Client: How does a binder cover greasy side chains when charged groups and exposed backbone lie right beside them? That is the problem at this site on a transporter substrate-binding domain-containing protein from Pseudoduganella aquatica.

The target sequence: MTAWSVRFLAYVLALAMCATPACAQEQVTFAAVTDLDTRIGAEVLRVAYAKLGIAIKGKELPAARALALSNDGVLDGEINRIEGMEKLYPNLIRVPVAIGQMEGVVFTKGLNFPVTGWDSLRPYRIGTRIGLKFAELGTVGMNVERVSTVEQSFAKLAAGRVDVVVEARLSGLWQLQLAGLRGIAPLEPPLVKFRLFHYLHKKHANLVPRITAVLEKMQADGQLQALRKEAIARYLGSAAPVIP

The starting minibinder, 75 residues long: GEDDEELYIMAHMSIEQIKRKVPEIPMKDFLKMSEEELIEFLSKFVKKYFNITLSPEKMKKFAELFRALVEGMFS

Backbone model:
Amino acid sequence: MTAWSVRFLAYVLALAMCATPACAQEQVTFAAVTDLDTRIGAEVLRVAYAKLGIAIKGKELPAARALALSNDGVLDGEINRIEGMEKLYPNLIRVPVAIGQMEGVVFTKGLNFPVTGWDSLRPYRIGTRIGLKFAELGTVGMNVERVSTVEQSFAKLAAGRVDVVVEARLSGLWQLQLAGLRGIAPLEPPLVKFRLFHYLHKKHANLVPRITAVLEKMQADGQLQALRKEAIARYLGSAAPVIP
Amino acid sequence: GEDDEELYIMAHMSIEQIKRKVPEIPMKDFLKMSEEELIEFLSKFVKKYFNITLSPEKMKKFAELFRALVEGMFS
């Protein structure tokens, strides 16, 4: 062994000793529905769990598979879901602090009208994407053009082939930024709001009060709102909505 | 799987629409209904407002989801 090889080996051993078991034992993996709201929720949770010395990973999955793996305990829980999921999935415990909100909104190109609920959309040609269930239910019996992607919806709006698009606020804003579309903005108020909550598998029942206390403090201190705003800004840049 | 997620969203949408369209019925009153009464009300409601007719098995699951969501509003 050369002197160089001995110094390299000692350096590697020293780094291994500095990597203590505490880092290795404090990691959880959560199911993550593939959408922007969940990516933002994961960033909030990363900070929250770090205050407990716990690293988290999100495994992006389709919604039904995410529920199956988290309820079965193959994964440690879900990043976030709408409230009430614990009523159907008995192995999931809701962490009772909302960490986000998903909003269904109306996007227009210069058209402005009072949004008083789904019925206010009835006079218009409406673009929606396939798979957006709240929009499907809300626009029953209306003049709807269903397309495969958020991109296609906003392309139709930009071309004047529909009068409005119904989409999730953050997904829509992200698409407008990606496509460089101008003169399109959401109307207020939202058509729907779904509060988003973190869920843990019951094998982590002892973790629930600990993470709840962290999230409550982050909410009371304004840190939760600030982290969410920062995460939204990283994805949306100048298109980020004003967050109260 | 995916059918359960859609029923869940439908239950959320129903709560919001009931508040708008039938404000005279407090949400707590739905917790007092029998399963049969709730299914009958919800069947008529979703047919009227969503133009959906669910199978008896899906209606039972939907009513359970709806009741669970309403219970969560008051816990």
């Amino acid at each position: 062994m050369t002197a160089w090889s001995v110094r390299f080996l000692a350096y590697v051993l020293a780094l291994a000793m500095c990597a203590t078991p505490a880092c290795a034992q404090e990691q959880v993996t959560f199911a993550a529905v593939t959408d922007l709201d969940t990516r933002i929720g994961a960033e909030v949770l990363r900070v929250a769990y770090a205050k407990l010395g716990i690293a988290i990973k999100g495994k992006e999955l389709p919604a039904a598979r995410a529920l199956a793996l988290s309820n079965d305990g193959v994964l440690d829980g879900e990043i976030n879901r709408i409230e009430g999921m614990e009523k159907l999935y008995p192995n999931l415990i809701r962490v009772p602090v909302a960490i986000g909100q998903m909003e269904g909104v109306v996007f227009t190109k210069g058209l402005n009208f009072p949004v008083t609920g789904w019925d206010s959309l009835r006079p218009y040609r409406i673009g929606t994407r396939i798979g957006l269930k709240f929009a499907e239910l809300g626009t029953v019996g209306m003049n709807v053009e269903r397309v495969s992607t958020v991109e296609q919806s906003f392309a139709k709006l930009a071309a004047g082939r529909v009068d409005v698009v119904v989409e999730a606020r953050l997904s829509g804003l992200w698409q407008l930024q990606l496509a460089g579309l101008r003169g399109i903005a959401p109307l207020e108020p939202p058509l729907v709001k779904f509060r988003l909550f973190h869920y843990l598998h019951k094998k982590h029942a002892n973790l629930v009060p600990r993470i709840t206390a962290v999230l409550e403090k982050m909410q009371a201190d304004g840190q939760l709102q600030a982290l969410r705003k920062e995460a939204i800004a990283r994805y949306l840049g100048s298109a980020a909505p004003v967050i109260p | 799987g995916e059918d359960d997620e859609e029923l869940y969203i439908m239950a959320h949408m129903s709560i919001e629409q009931i508040k708008r369209k039938v404000p005279e019925i407090p949400m707590k009153d739905f917790l007092k209904m029998s399963e049969e009464e709730l299914i009958e009300f919800l069947s008529k409601f979703v047919k009227k407002y969503f133009n959906i007719t669910l199978s008896p098995e899906k209606m039972k699951k939907f009513a359970e989801l709806f009741r669970a969501l309403v219970e969560g509003m008051f816990s």

Consultant: It has to bury nonpolar surface without stranding polar groups away from water or a partner. We can compare each design with the incumbent, the best one so far. All structures and rankings here are computed, and no experiment supports them.

Client: What happens with Y8→E, in the binder's first helix?

Consultant: The design ranks far lower, and the start remains the incumbent. Y8 lies against the target's I82, G84, M85 and L88 and hydrogen-bonds to the backbone there. With glutamate, no reliable binding arrangement is predicted, probably because a charge is costly to bury in that largely nonpolar patch.

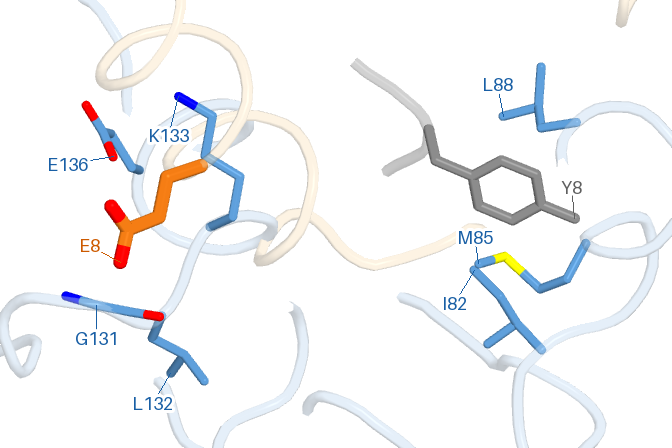
Y8→E overlaid on the earlier pose near I82, M85 and L88, with the old side chain gray, the new one orange and target residues blue. Here and below, any dashes link polar atoms that lie close in one sampled model; only those that persist from model to model count as bonds in the text.

Client: And D4→M, near the beginning of that helix?

Consultant: The ranking hardly moves, so D4 stays. Aspartate grazes the target's Y89, while methionine rests on its L88, a nonpolar contact that brings no evident benefit.

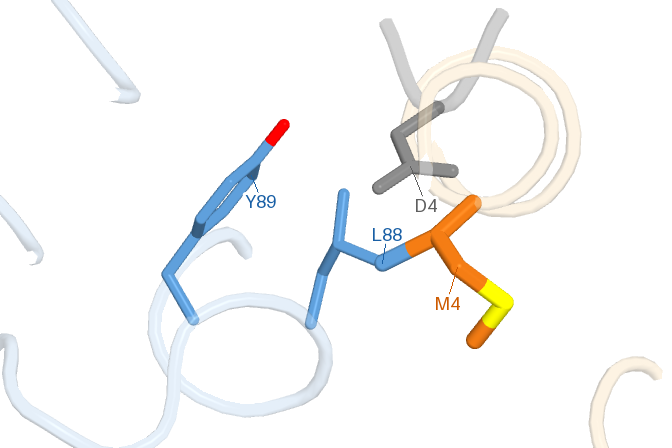
D4→M beside target residues L88 and Y89.

Client: What about E2→L, in the binder's opening loop?

Consultant: The modelled interface improves, and this becomes the incumbent. Glutamate only brushes the target's A64, whereas leucine settles against L137, plausibly shielding it from water. The binder's E16 also gains contact with target V192, and its R20 with P190 and L191, so the benefit may not be wholly local.

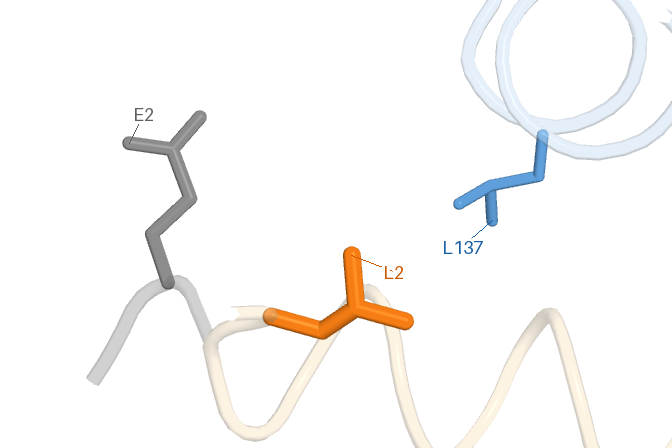
E2→L near target L137, with the old binder overlaid on the new pose.

Client: How does E6→P fare in the first helix?

Consultant: It ranks much lower and is discarded. E6 leans on the target's K133 and forms a salt bridge with it; the proline design cannot be placed with confidence. Proline removes the charge and lacks the backbone NH that helices use for hydrogen bonding, and either could matter.

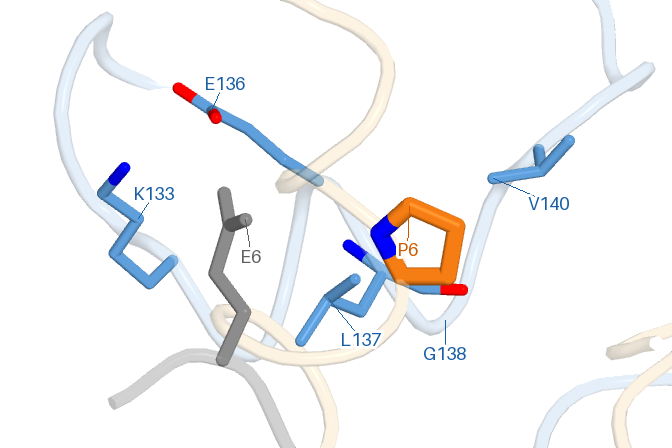
E6→P overlaid on the earlier pose, near target K133, E136 and L137.

Client: Suppose the same helix takes I9→W.

Consultant: The result is about level, and I9 is retained. Isoleucine touches the target's K133, F134, L137 and F194. Tryptophan trades L137 for I82, while contacts elsewhere come and go. This hydrophobic spot seems to accommodate a larger side chain without rewarding it.

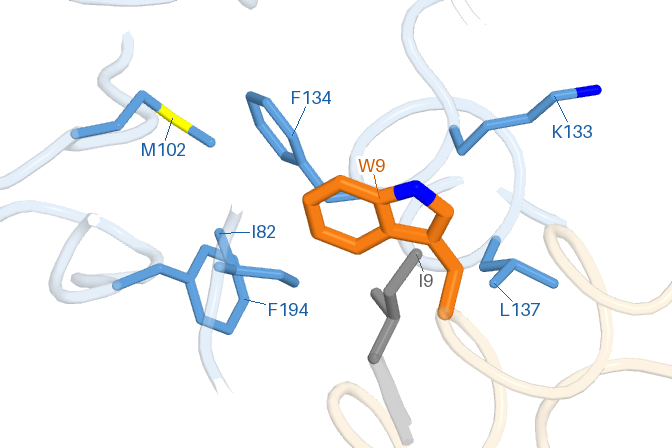
I9→W among target I82, K133, F134, L137 and F194.

Client: What does N51→F do, in the loop after the binder's third helix?

Consultant: The modelled interface deteriorates, so N51 stays. Asparagine skims the target's V140 and G141, and phenylalanine merely skims V140. Meanwhile the binder's I9, E16 and R20 lose their packing against F194, V192 and L191, respectively. The ring may disturb the fit while burying little itself.

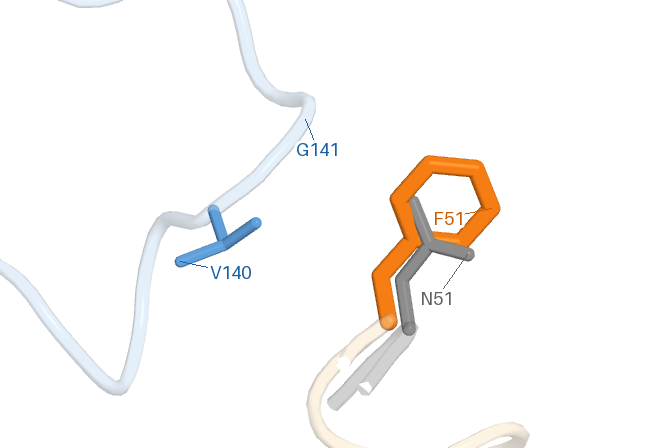
N51→F next to target V140 and G141.

Client: And K21→H, far along the first helix?

Consultant: That design ranks lower and is set aside. Lysine forms a salt bridge with the target's D119 and a hydrogen bond to the T116 backbone. Histidine holds no lasting contact, presumably because it is shorter and mostly uncharged.

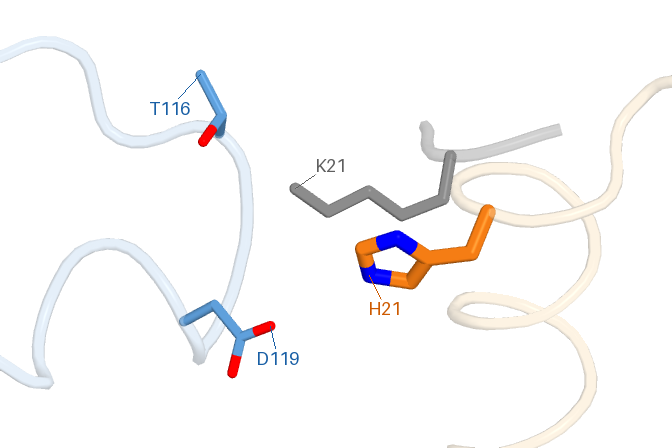
K21→H with target T116 and D119.

Client: What comes of E16→Q, also in the first helix?

Consultant: The modelled interface improves greatly, giving a new incumbent. Glutamine keeps glutamate's contact with the target's V192, adds packing against K193 and hydrogen-bonds to that residue's backbone. The likely reason is that an amide can donate a hydrogen bond to a backbone carbonyl, which a carboxylate cannot. Other contacts shift too, including a new hydrogen bond from binder Q17 to target D119.

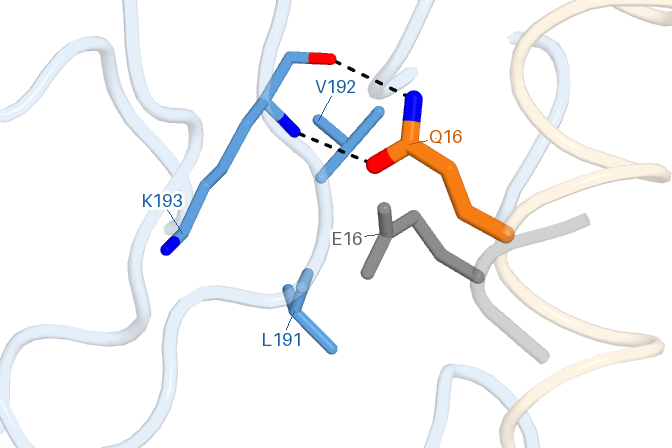
E16→Q alongside target L191, V192 and K193.

Client: How about F50→A, in the binder's third helix?

Consultant: It ranks lower, and F50 is kept. The ring sits against the target's W118 and G138, whereas alanine scarcely reaches L137 and V140. A methyl group apparently cannot replace that broad surface, despite some new contacts along the binder's first helix.

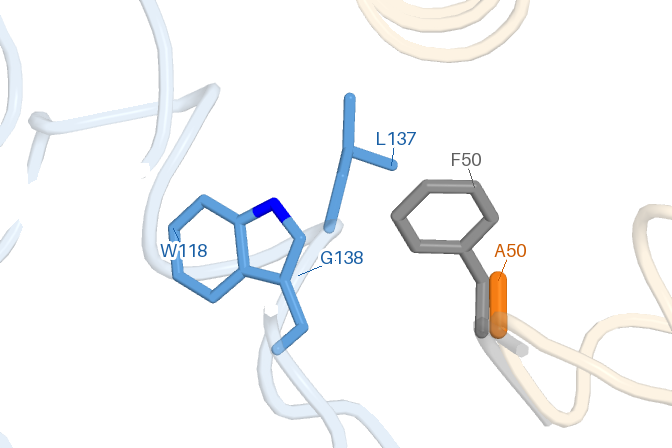
F50→A near target W118, L137 and G138.

Client: Back at binder position 16, what about Q16→I?

Consultant: The modelled interface deteriorates, so glutamine carries forward. Isoleucine still meets the target's V192 but loses both the packing and the backbone hydrogen bond at K193. Binder contacts with target D119 also drop away. Since glutamate and isoleucine both trail glutamine, the amide seems to offer more than the simple absence of charge.

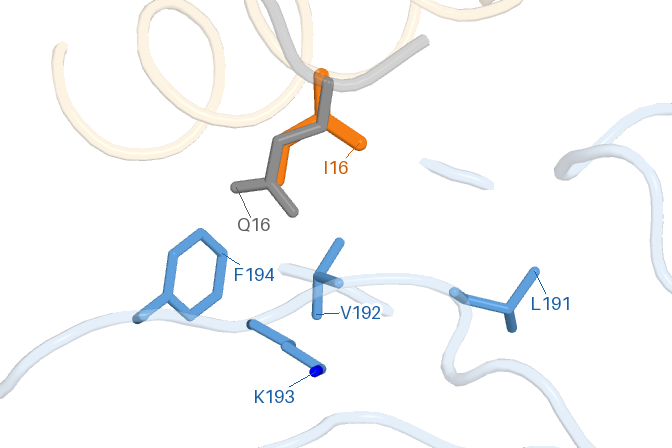
Q16→I beside target V192, K193 and F194.

Client: And M13→F, in the middle of the first helix?

Consultant: This one ranks far below the incumbent and is dropped. Methionine nestles among the target's W118, F134 and L137, but phenylalanine yields no trustworthy pose. My inference is that a flexible chain fits a space that a rigid ring cannot, though both are hydrophobic.

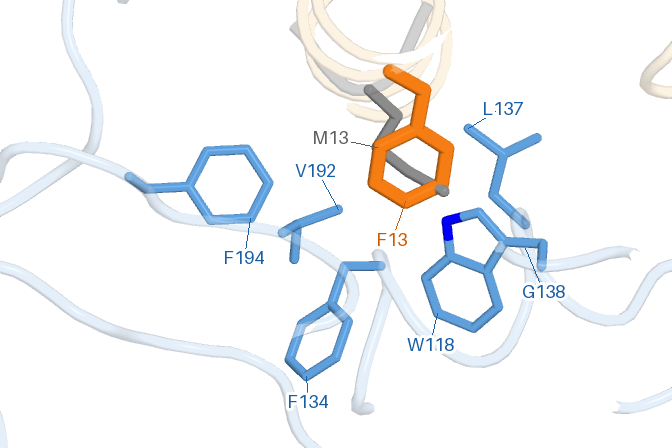
M13→F overlaid on the earlier pose, among target W118, F134 and L137.

Client: What does Y8→L give in that helix?

Consultant: It ranks higher and takes over as incumbent. Tyrosine here contacts the target's E83, G84, M85 and L88; leucine exchanges E83 for I82. A compact nonpolar group may suit this patch better than a phenol, and far better than glutamate. Among other shifts, binder D3 gains a salt bridge to target K133 and binder I9 regains F194, while Q17 loses its bond to target D119.

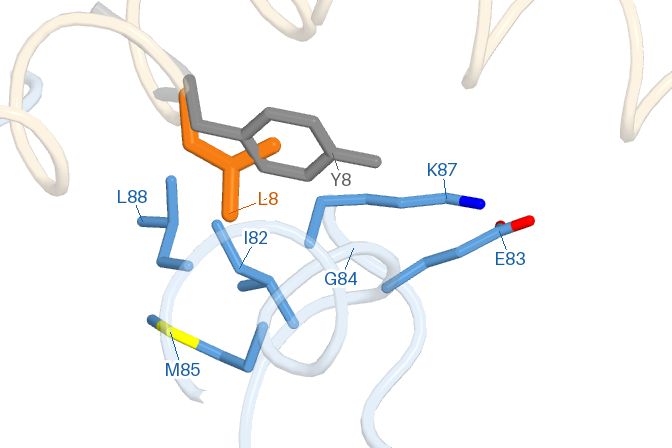
Y8→L against target I82, E83, G84, M85 and L88.

Client: And its isomer, with L8→I?

Consultant: There is little to choose between them, so L8 remains. Isoleucine keeps the target's G84, M85 and L88 but lets go of I82. Either aliphatic shape seems acceptable, which suggests that touching I82 is not the whole of leucine's advantage over tyrosine.

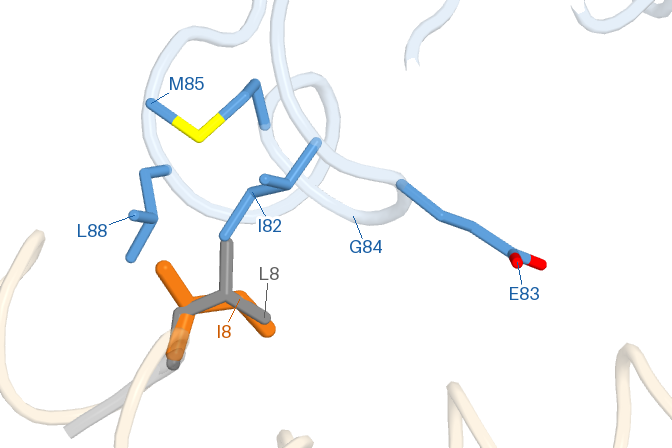
L8→I with target I82, G84, M85 and L88.

Client: What happens with L65→K, in the binder's fourth helix?

Consultant: The ranking is essentially unchanged, and the incumbent stands. Leucine rests on the target's K87 and L88, while lysine only grazes L88. That packing appears to be dispensable.

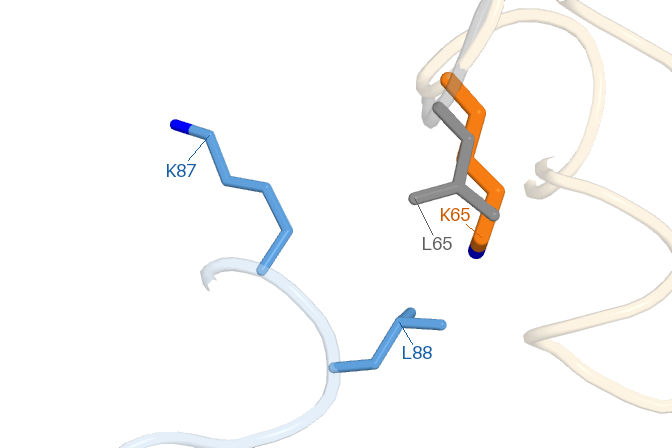
L65→K near target K87 and L88.

Client: How does Y49→H do, in the third helix?

Consultant: It ranks about the same and is not adopted. Tyrosine has no persistent target contact in the incumbent, and histidine just brushes the target's D119, so little changes at the interface.

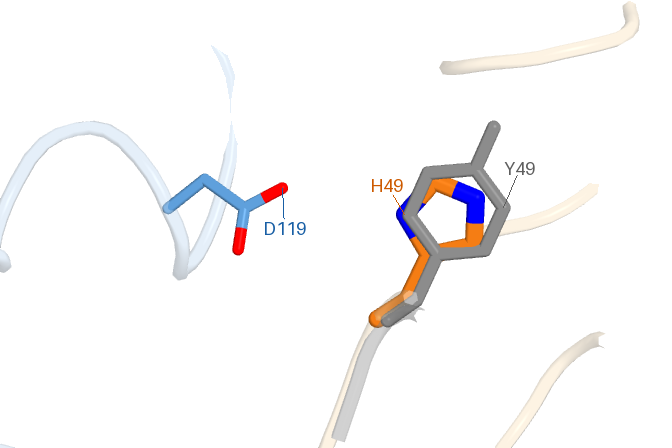
Y49→H beside target D119.

Client: And H12→R, in the first helix?

Consultant: The design ranks lower, leaving H12 in place. Histidine touches the target's E83 and F194 and hydrogen-bonds to the E83 backbone. Arginine keeps only F194, and the binder's M10 and L65 lose contact with L137 and K87, respectively. Histidine's geometry probably counts for more here than offering a positive charge near a glutamate.

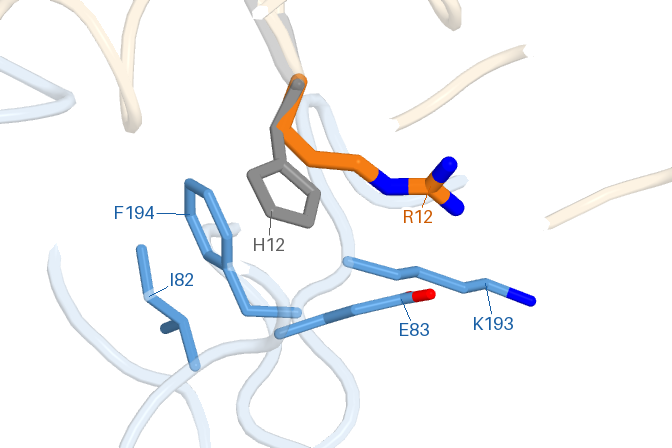
H12→R among target I82, E83, K193 and F194.

Client: Which design comes out best overall?

Consultant: The one combining E2→L, Y8→L and E16→Q. It ranks far higher than the start, and its interface is predicted with confidence.

Its sequence: GLDDEELLIMAHMSIQQIKRKVPEIPMKDFLKMSEEELIEFLSKFVKKYFNITLSPEKMKKFAELFRALVEGMFS

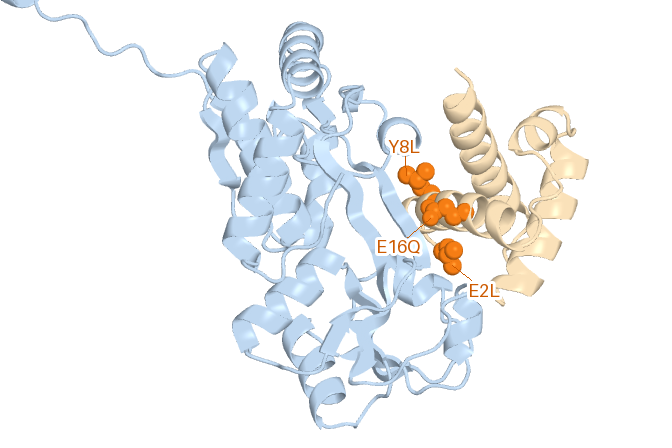
The whole final complex, with the target pale blue, the binder pale orange and the side chains that differ from the start as orange spheres.

Client: So what does this target want from a binder?

Consultant: The predictions favor a first helix with a closely fitted hydrophobic face. That means leucine or isoleucine at binder position 8 for the target's M85 and L88, isoleucine or tryptophan at 9 for F134 and F194, and methionine at 13 among W118, F134 and L137. Outside that helix, they favor leucine at 2 against target L137 and phenylalanine at 50 against W118.

Around this face, they favor polar side chains that reach the target's backbone: histidine at 12 for E83, glutamine at 16 for K193 and lysine at 21 for T116. The best design also sets acidic residues beside the target's K133.

The swaps to avoid, as modelled, put glutamate at 8, proline at 6 or phenylalanine at 13 or 51, shrink F50 to alanine, or give up those backbone hydrogen bonds. The swaps at 4, 49 and 65 make little difference. Added hydrophobic bulk is not enough in itself, and appears to help only where its shape suits the target.